Supplementary Note: Stepwise mutation of a nanobody against an actinomycete methylated-DNA–protein-cysteine methyltransferase

The target is methylated-DNA–protein-cysteine methyltransferase from Actinomycetes, a DNA repair protein that moves alkyl groups from damaged bases onto one of its own cysteines; the sequence shown may be one domain of it. The binder is a nanobody of 112 residues. All structures here are computed models, and every stated effect on binding comes from a calculation, not a measurement. Residues are numbered sequentially along each chain, not by an antibody scheme.

Target sequence: MTLVRTVLDAPAPIGALTLGVTETGLAVVAFGRRPEVVERAAARLGESLADGDGGAAAAQLTEYLAGTRRVFDVPLDWSLTAGSQRRVLETLYDTVPFGATATYGQLAARSGLGRAHTAARGVGSIMGSNPLPVVVPCHRVLGSDTLGGFGGGRATKEWLLALEGVLTPALDLGPL
Starting binder sequence: EVQLVESGGGLVQAGGSLRLSCVASGIDSLSFIMAWYRQPPGNERDWVATIVNEVTFYADSVKGRFTVSRDNAKNTLYLQMNSLEPEDTATYYCWDVTRDIWGQGTLVTVSS

This is the structural model for those sequences.
């Protein structure tokens, strides 16, 4: 099996995405020109690495970032996820569509982790380890009255939410 | 056919101000995502600012000095440039990110 690596140009402030695609589907997305992230993914999966185009995944991400696509329909390869991490990420993918948000606690409850604040913290950790950001939309997971964290940085999270038409008091109250 | 035409460039003293305009024709409205880029002489295009609907984003080098805005009734994107410095000298380009259409550019020269 081969993991095909490609770099996709993206509008600033994002700049670029680096993708990894298997025969099963899109397996990894990284912010920036990060070929080493996909190289590590290939090692974890025990797959060979090749450079190439990203096929439908690259095309659909290009359309989404330009504001012309709201729904991804490319196959996903979940092989870099496991256990409750996978369950949470699949729940996020299935239940929080373009333009919607969920709190960490709401996602914890939907994913069967319960309503305790330790479950919400667990979801926060899972969002930080998401191998498929943008497509599995961890940017749509917020604190109750805050933007929350994001592995791609605050500006990228704000940009993705703005693209989707999301307005929150935390976004409106950000510094000038 | 959609066209973007930048205007408002010229020679300005350091510390001065200039307002660039980008007028879109051949469409009913500006795209949801619009941007300003600049190309200093002999260099690659650098990002300046992006507006996504009404939400604005700026390169660190221009934050607090430049403001991007849009007037949808006039199909016009603006870049207000204050406190200009010689390193702001460049050709400034408007980009309709959604349609992937670039303007031809307007030259800004900032003299010391």
């Amino acid at each position: 099996m081969t993991l095909v690596r490609t770099v996709l140009d993206a509008p600033a402030p994002i700049g670029a995405l680096t993708l990894g695609v298997t025969e099963t589907g899109l397996a990894v997305v990284a912010f920036g020109r990060r070929p080493e992230v996909v190289e590590r993914a290939a090692a974890r999966l025990g797959e060979s690495l090749a450079d190439g185009d990203g096929g439908a995944a690259a095309a659909q991400l290009t359309e989404y970032l330009a504001g012309t696509r709201r729904v991804f329909d490319v196959p996903l390869d979940w092989s870099l996820t496991a256990g409750s991490q996978r369950r949470v990420l699949e729940t996020l993918y299935d239940t929080v569509p373009f333009g919607a948000t969920a709190t960490y606690g709401q996602l914890a409850a939907r994913s069967g982790l319960g309503r305790a604040h330790t479950a919400a913290r667990g979801v926060g950790s899972i969002m930080g380890s998401n191998p498929l950001p943008v497509v599995v939309p961890c940017h749509r997971v917020l604190g109750s009255d805050t933007l929350g964290g994001f592995g791609g940085g605050r500006a990228t999270k704000e940009w993705l939410l703005a693209l989707e038409g999301v307005l929150t008091p935390a976004l409106d109250l950000g510094p000038l | 056919e959609v066209q973007l035409v930048e205007s408002g460039g010229g020679l300005v003293q350091a510390g001065g101000s200039l307002r660039l305009s980008c007028v879109a024709s051949g469409i009913d409205s500006l795209s949801f995502i619009m941007a300003w880029y600049r190309q200093p002489p002999g260099n690659e295009r650098d990002w300046v600012a992006t507006i996504v609907n009404e939400v604005t984003f700026y390169a660190d080098s221009v934050k607090g000095r430049f403001t991007v805005s849009r007037d949808n009734a006039k199909n016009t994107l603006y870049l207000q440039m204050n406190s200009l410095e010689p390193e702001d000298t460049a050709t400034y380009y408007c980009w309709d990110v959604t349609r992937d259409i670039w303007g031809q550019g307007t030259l800004v020269t900032v003299s010391s």

The site combines helical and loop segments of the target and is largely apolar, with P11, A12, P13, A66, W159, A162 and L163 prominent and the acidic E158 at its side. In the starting model, binder residues F32 and I33 (CDR1) meet L163, and I33 also reaches A66 and W159. From CDR2, V52, V55 and F57 cover the helix around W159 and A162, while the T50 side chain hydrogen-bonds to the backbone of A12. Framework W47 rests on A12 and P13. In CDR3, V97 touches P11, and T98 contacts A66 and hydrogen-bonds to its backbone. Each step below is compared with the baseline, the best design so far.

Step 1. The mutations are F to P at position 32 (CDR1) and T to P at position 56 (CDR2). The double mutant is expected to be a much stronger binder, and it becomes the baseline. F32 gives up its contact with L163, and neither proline makes a steady one. The gains lie nearby: N53 now hydrogen-bonds through its side chain to the backbone of A162 and L163, and E54 rests on P169. Proline's rigidity may help hold the loops in a suitable shape, but the two mutations are not separated.

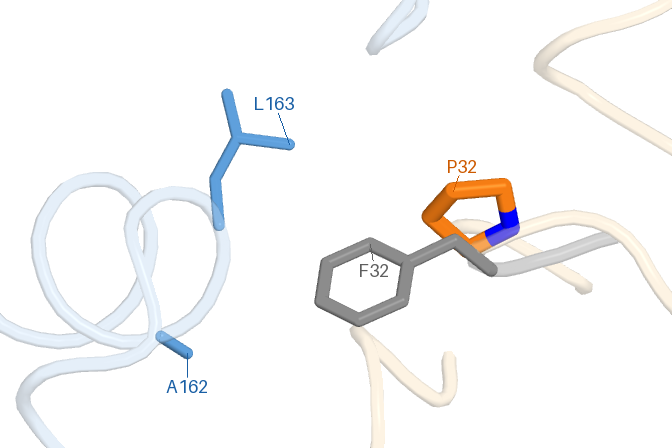
F32P in close-up, with the old side chain gray, the new one orange, and target residues A162 and L163 blue. Each close-up shows one of several predicted models, with close polar atoms joined by dashes; the text counts only contacts that most of the models share.

Step 2. The mutations are I to L at position 33 and N to I at position 53. The calculation disfavors the pair, so the baseline stays. L33 keeps A66 and W159 but loses L163, and I53 has only marginal contact with A162 and G165. F57 also lets go of P13. A likely factor is that isoleucine's hydrocarbon side chain cannot replace the hydrogen bonds of N53.

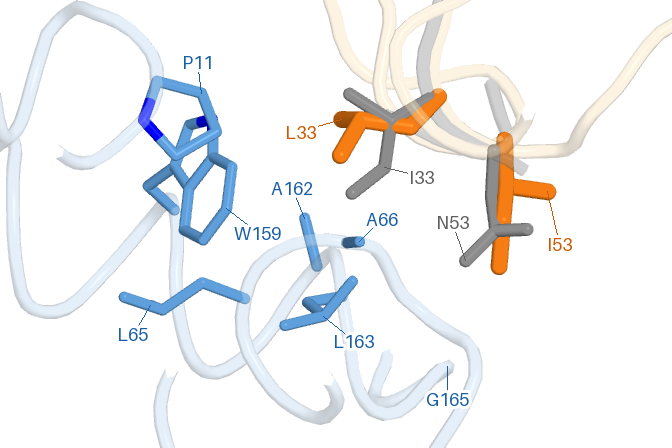
I33L and N53I in close-up, with target residues including A66, W159, A162 and L163.

Step 3. The mutations are E to G at position 54 and T to A at position 98. Predicted binding is essentially level with the baseline, and neither mutation is carried forward. G54 only grazes P169, and A98 loses the hydrogen bond to A66, keeping faint contact with A66 and T68. V97 meanwhile shifts from P11 to A66. That new contact may offset part of the loss, which would suggest that neither original side chain is essential.

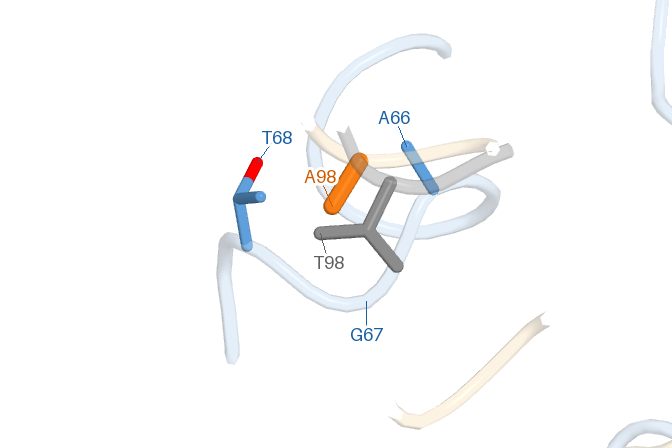
T98A in close-up, with target residues A66, G67 and T68.

Step 4. The mutations are I to M at position 33 and V to Y at position 55. This variant is expected to be a far weaker binder, and the baseline is unchanged. M33 retains A66 and W159 but not L163. Y55 still meets A162, yet exchanges T168 for L167. Tyrosine is much larger than valine and may fit poorly here, although the contacts alone do not account for so large a drop.

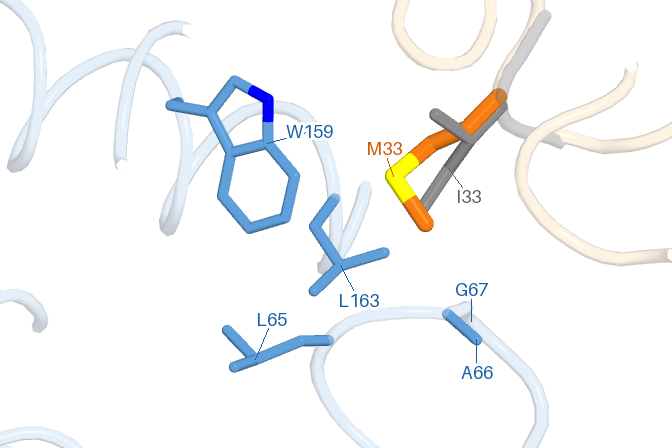
I33M in close-up, with target residues L65, A66, G67, W159 and L163.

Step 5. The mutations are V to L at position 55 and T to F at position 98. The calculation strongly disfavors them, and both are dropped. In the baseline, V55 touches A162 and T168, while T98 contacts and hydrogen-bonds to A66. The model gives the variant no dependable placement, so its new contacts cannot be read. Both replacements are bulkier, and crowding is a plausible cause.

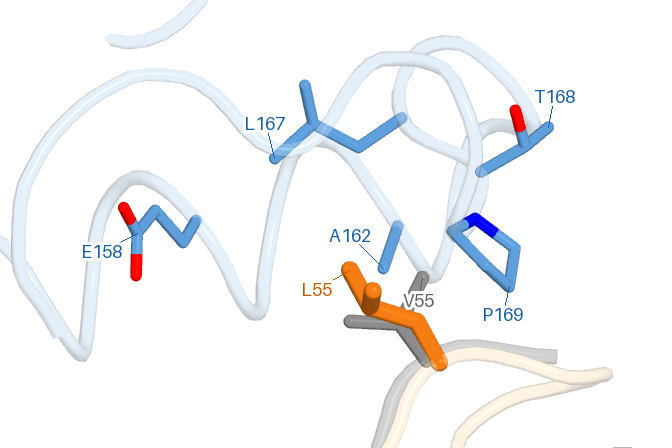
V55L in close-up, with target residues E158, A162, L167, T168 and P169.

Step 6. The mutations are E to R at position 54 and T to V at position 98. A far weaker binder is predicted, and the baseline stands. R54 hardly meets P169, and V98 loses the hydrogen bond to A66, leaving slight contact with A66 and T68. Step 3 loses much the same contacts at no predicted cost, so these losses do not explain the result; the positive charge of R54 may contribute.

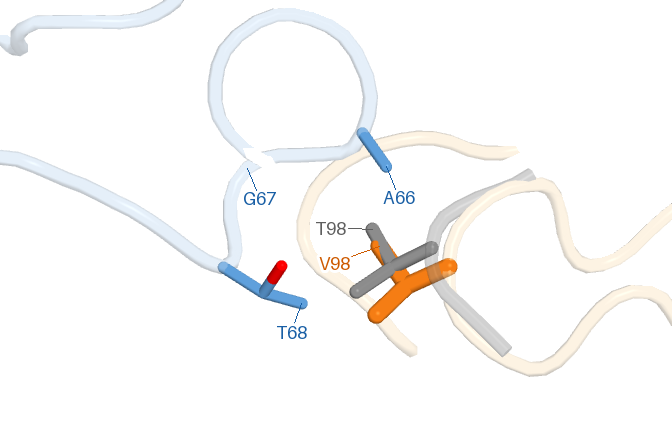
T98V in close-up, with target residues A66, G67 and T68.

Step 7. The mutations are E to Q at position 54 and F to M at position 57. The pair is expected to be a weaker binder and is not kept. Q54 preserves the contact with P169. M57 still touches P13 and W159 but loses E158 and A162, and the hydrogen bond from T50 to A12 also disappears. Methionine lacks the flat aromatic ring of phenylalanine, which probably covers this patch better.

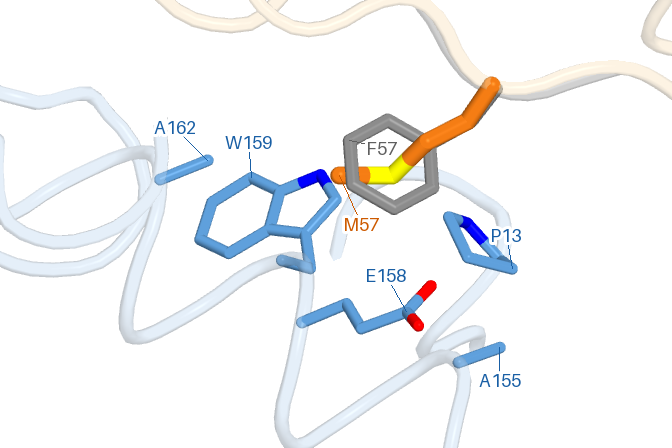
F57M in close-up, with target residues P13, A155, E158, W159 and A162.

Step 8. Four mutations come together: I to L at position 33, V to T at 52, N to Y at 53 and V to Y at 55. The calculation disfavors the set by a wide margin, and the baseline remains. L33 keeps all its contacts, and T52 even gains a hydrogen bond to W159 while holding A162 and L163. Y53, however, loses its hydrogen bonds and only skims the surface, Y55 trades T168 for L167, and F57 leaves P13. Two added tyrosines may be too bulky for this part of CDR2, but no single change can be blamed.

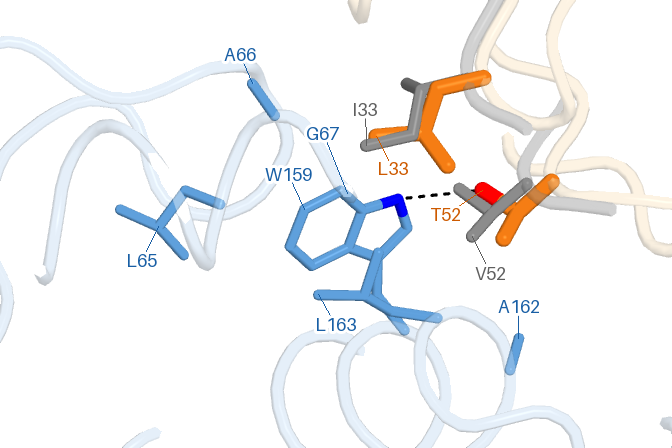
I33L and V52T in close-up, with target residues L65, A66, G67, W159, A162 and L163.

Step 9. The mutations are I to F at position 33, T to I at 50, V to Q at 55 and F to K at 57. Predicted binding falls steeply, and none is retained. The binder's position is too uncertain for its contacts to be described. What is at stake is clear from the baseline: apolar contacts from positions 33, 55 and 57, and the T50 hydrogen bond to A12. Polar Q55 and charged K57 seem poorly matched to the mostly apolar surface, though the four effects cannot be untangled.

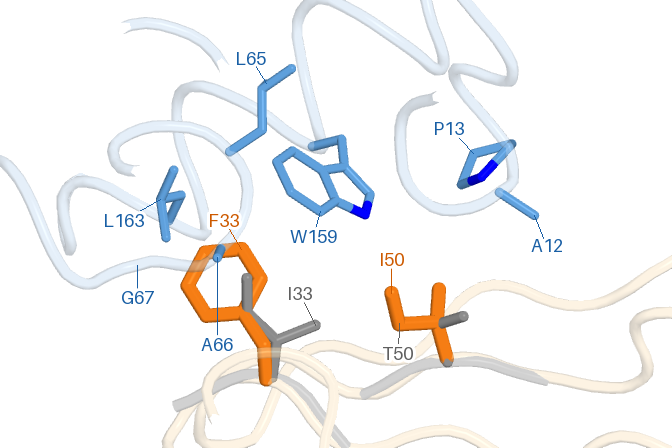
I33F and T50I, with the variant laid onto the earlier design's pose, near target residues including A12, P13, A66 and W159.

Step 10. The mutations are I to V at position 33, E to G at 54, V to A at 97 and T to A at 98. The calculation favors this combination, and all four enter the baseline. V33 keeps A66 and W159 and exchanges L163 for P11; A97 moves from P11 to A66. P32 now meets G67, and W95 meets P11. G54 and A98 touch the target only faintly, as in step 3, where those two mutations alone change little. The gain therefore seems to involve V33, A97 or both, perhaps because smaller side chains allow a closer fit.

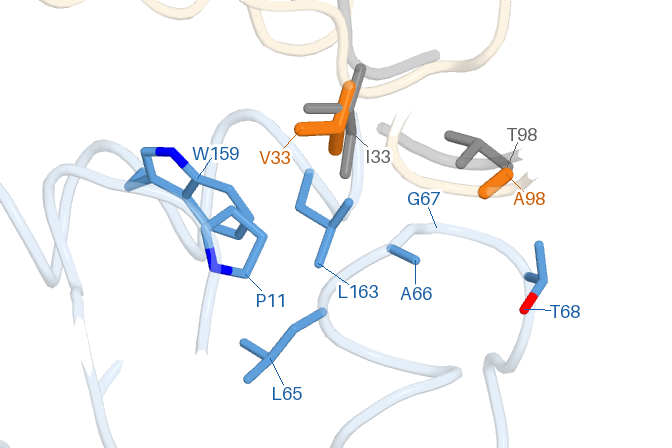
I33V and T98A in close-up, with target residues including P11, A66, T68, W159 and L163.

Step 11. The mutations are V to A at position 52, N to I at 53, A to S at 97 and A to S at 98. A far weaker binder is expected, and the baseline holds. No trustworthy arrangement emerges from the model. The baseline contacts at risk are those of V52 with W159, A162 and L163, the N53 hydrogen bonds, and A97 against A66. I53 cannot make those hydrogen bonds, a probable part of the loss, but the four changes are not isolated.

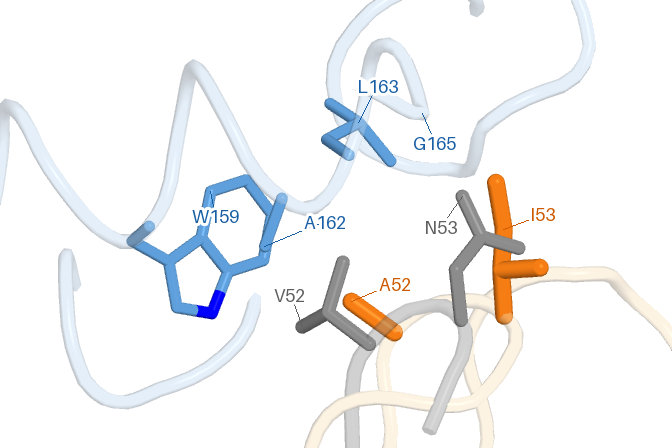
V52A and N53I in close-up, with target residues W159, A162, L163 and G165.

Step 12. The mutations are S to P at position 31 (CDR1) and D to N at position 100 (CDR3). The pair is expected to be a stronger binder, and both mutations join the baseline. Neither position has a steady target contact before or after, so the contacts offer no explanation. An indirect effect, such as proline stiffening CDR1, is possible but unproven.

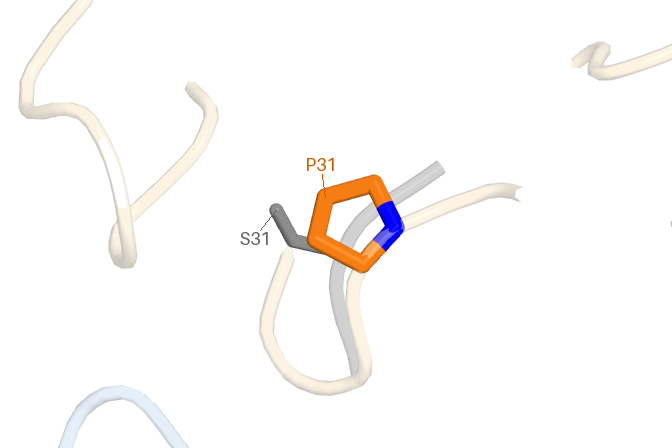
S31P in close-up, with no target residue near enough to be drawn.

Step 13. The mutations are G to R at position 54 and F to I at position 57. Strongly disfavored by the calculation, they are set aside. R54 gains contact with P169, while I57 keeps P13 and W159 but loses E158. Isoleucine is smaller than phenylalanine and not aromatic, which may weaken the cover over this patch; R54 could also contribute.

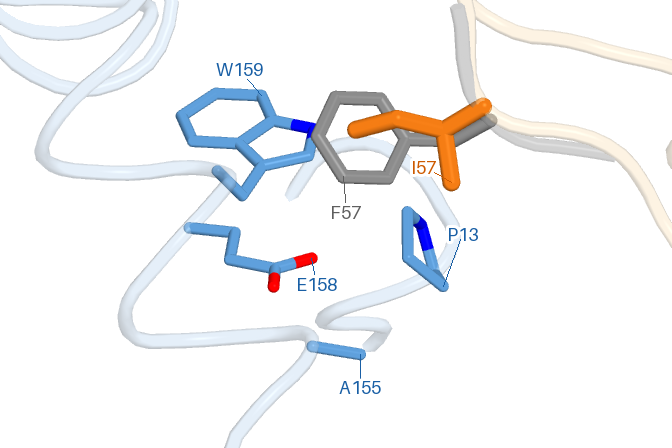
F57I in close-up, with target residues P13, A155, E158 and W159.

Step 14. The mutations are V to D at position 52 and F to R at position 57. The variant is predicted to bind far more weakly, and the baseline is kept. The modelled binder settles in a different pose: D52 forms a salt bridge with target residue R110, and the R57 side chain hydrogen-bonds to the backbone of R110. The apolar contacts that V52 and F57 make with W159 are gone. Two charged side chains probably suit the original, largely apolar site badly.

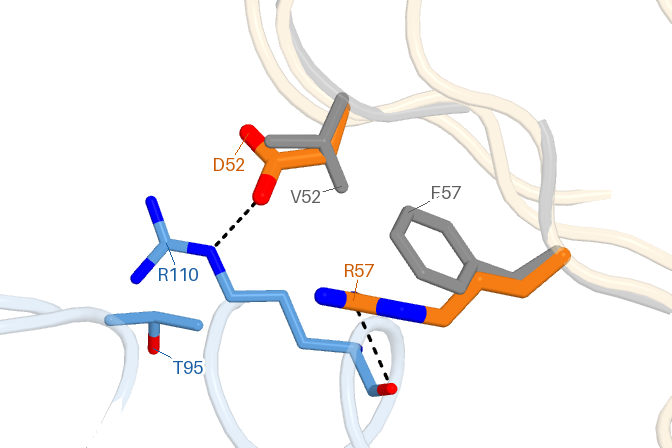
V52D and F57R, with the old binder laid onto the new pose, near target residues T95 and R110.

Step 15. The mutations are F to I at position 57 and A to D at position 97. A much weaker binder is again the prediction, and neither mutation is adopted. The model does not settle on a reliable pose. In the baseline, F57 covers P13, E158 and W159, and A97 sits against A66. Placing a negative charge beside that alanine is a plausible penalty, but I57 changes at the same time.

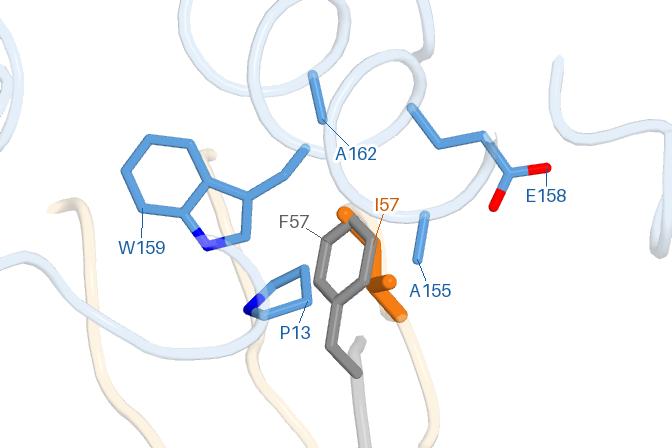
F57I in close-up, with target residues P13, A155, E158, W159 and A162.

The best design overall is therefore the step 12 baseline, which carries F32P, T56P, I33V, E54G, V97A, T98A, S31P and D100N. It is predicted to bind much more strongly than the starting design.

Final binder sequence: EVQLVESGGGLVQAGGSLRLSCVASGIDSLPPVMAWYRQPPGNERDWVATIVNGVPFYADSVKGRFTVSRDNAKNTLYLQMNSLEPEDTATYYCWDAARNIWGQGTLVTVSS

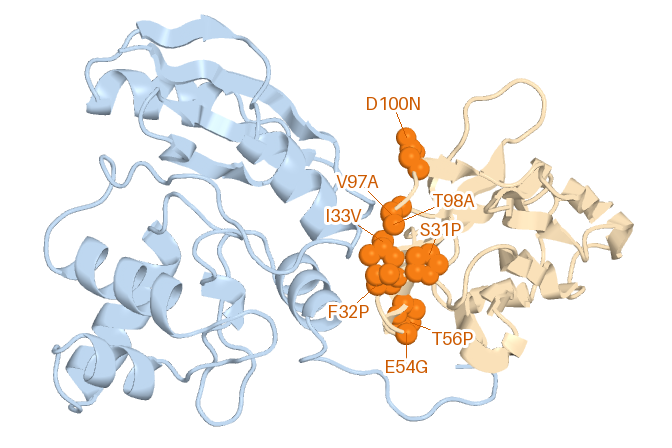
The whole final complex, with the target pale blue, the binder pale orange, and side chains that differ from the start as orange spheres.

What this target wants, as far as the predictions show, is a compact, mostly apolar binder surface with a few well-placed hydrogen bonds. CDR2 carries much of it. Position 57 favors phenylalanine over P13, E158 and W159; methionine, isoleucine, lysine and arginine all appear only in disfavored variants. Positions 52 and 55 favor valine against the helix around A162, and every replacement tried there belongs to a much weaker predicted binder. N53 is best kept for its hydrogen bonds to A162 and L163, and T50 for its bond to A12, though T50 is replaced only once, among other changes.

In CDR1, valine at position 33 suits the space between P11, A66 and W159, while leucine, methionine and phenylalanine occur only in losing combinations. In CDR3, alanine at position 97 fits against A66, and serine or aspartate there accompanies large losses. Position 98 tolerates alanine, so its hydrogen bond appears dispensable. Position 54 tolerates glycine, whereas both arginine variants fare badly. W47 and W95 contact the proline-rich edge but are never varied. Prolines at 31, 32 and 56 accompany gains without a clear contact-based reason. The predictions advise against charge or extra bulk in the apolar core, but because mutations always come in groups, these lessons remain provisional.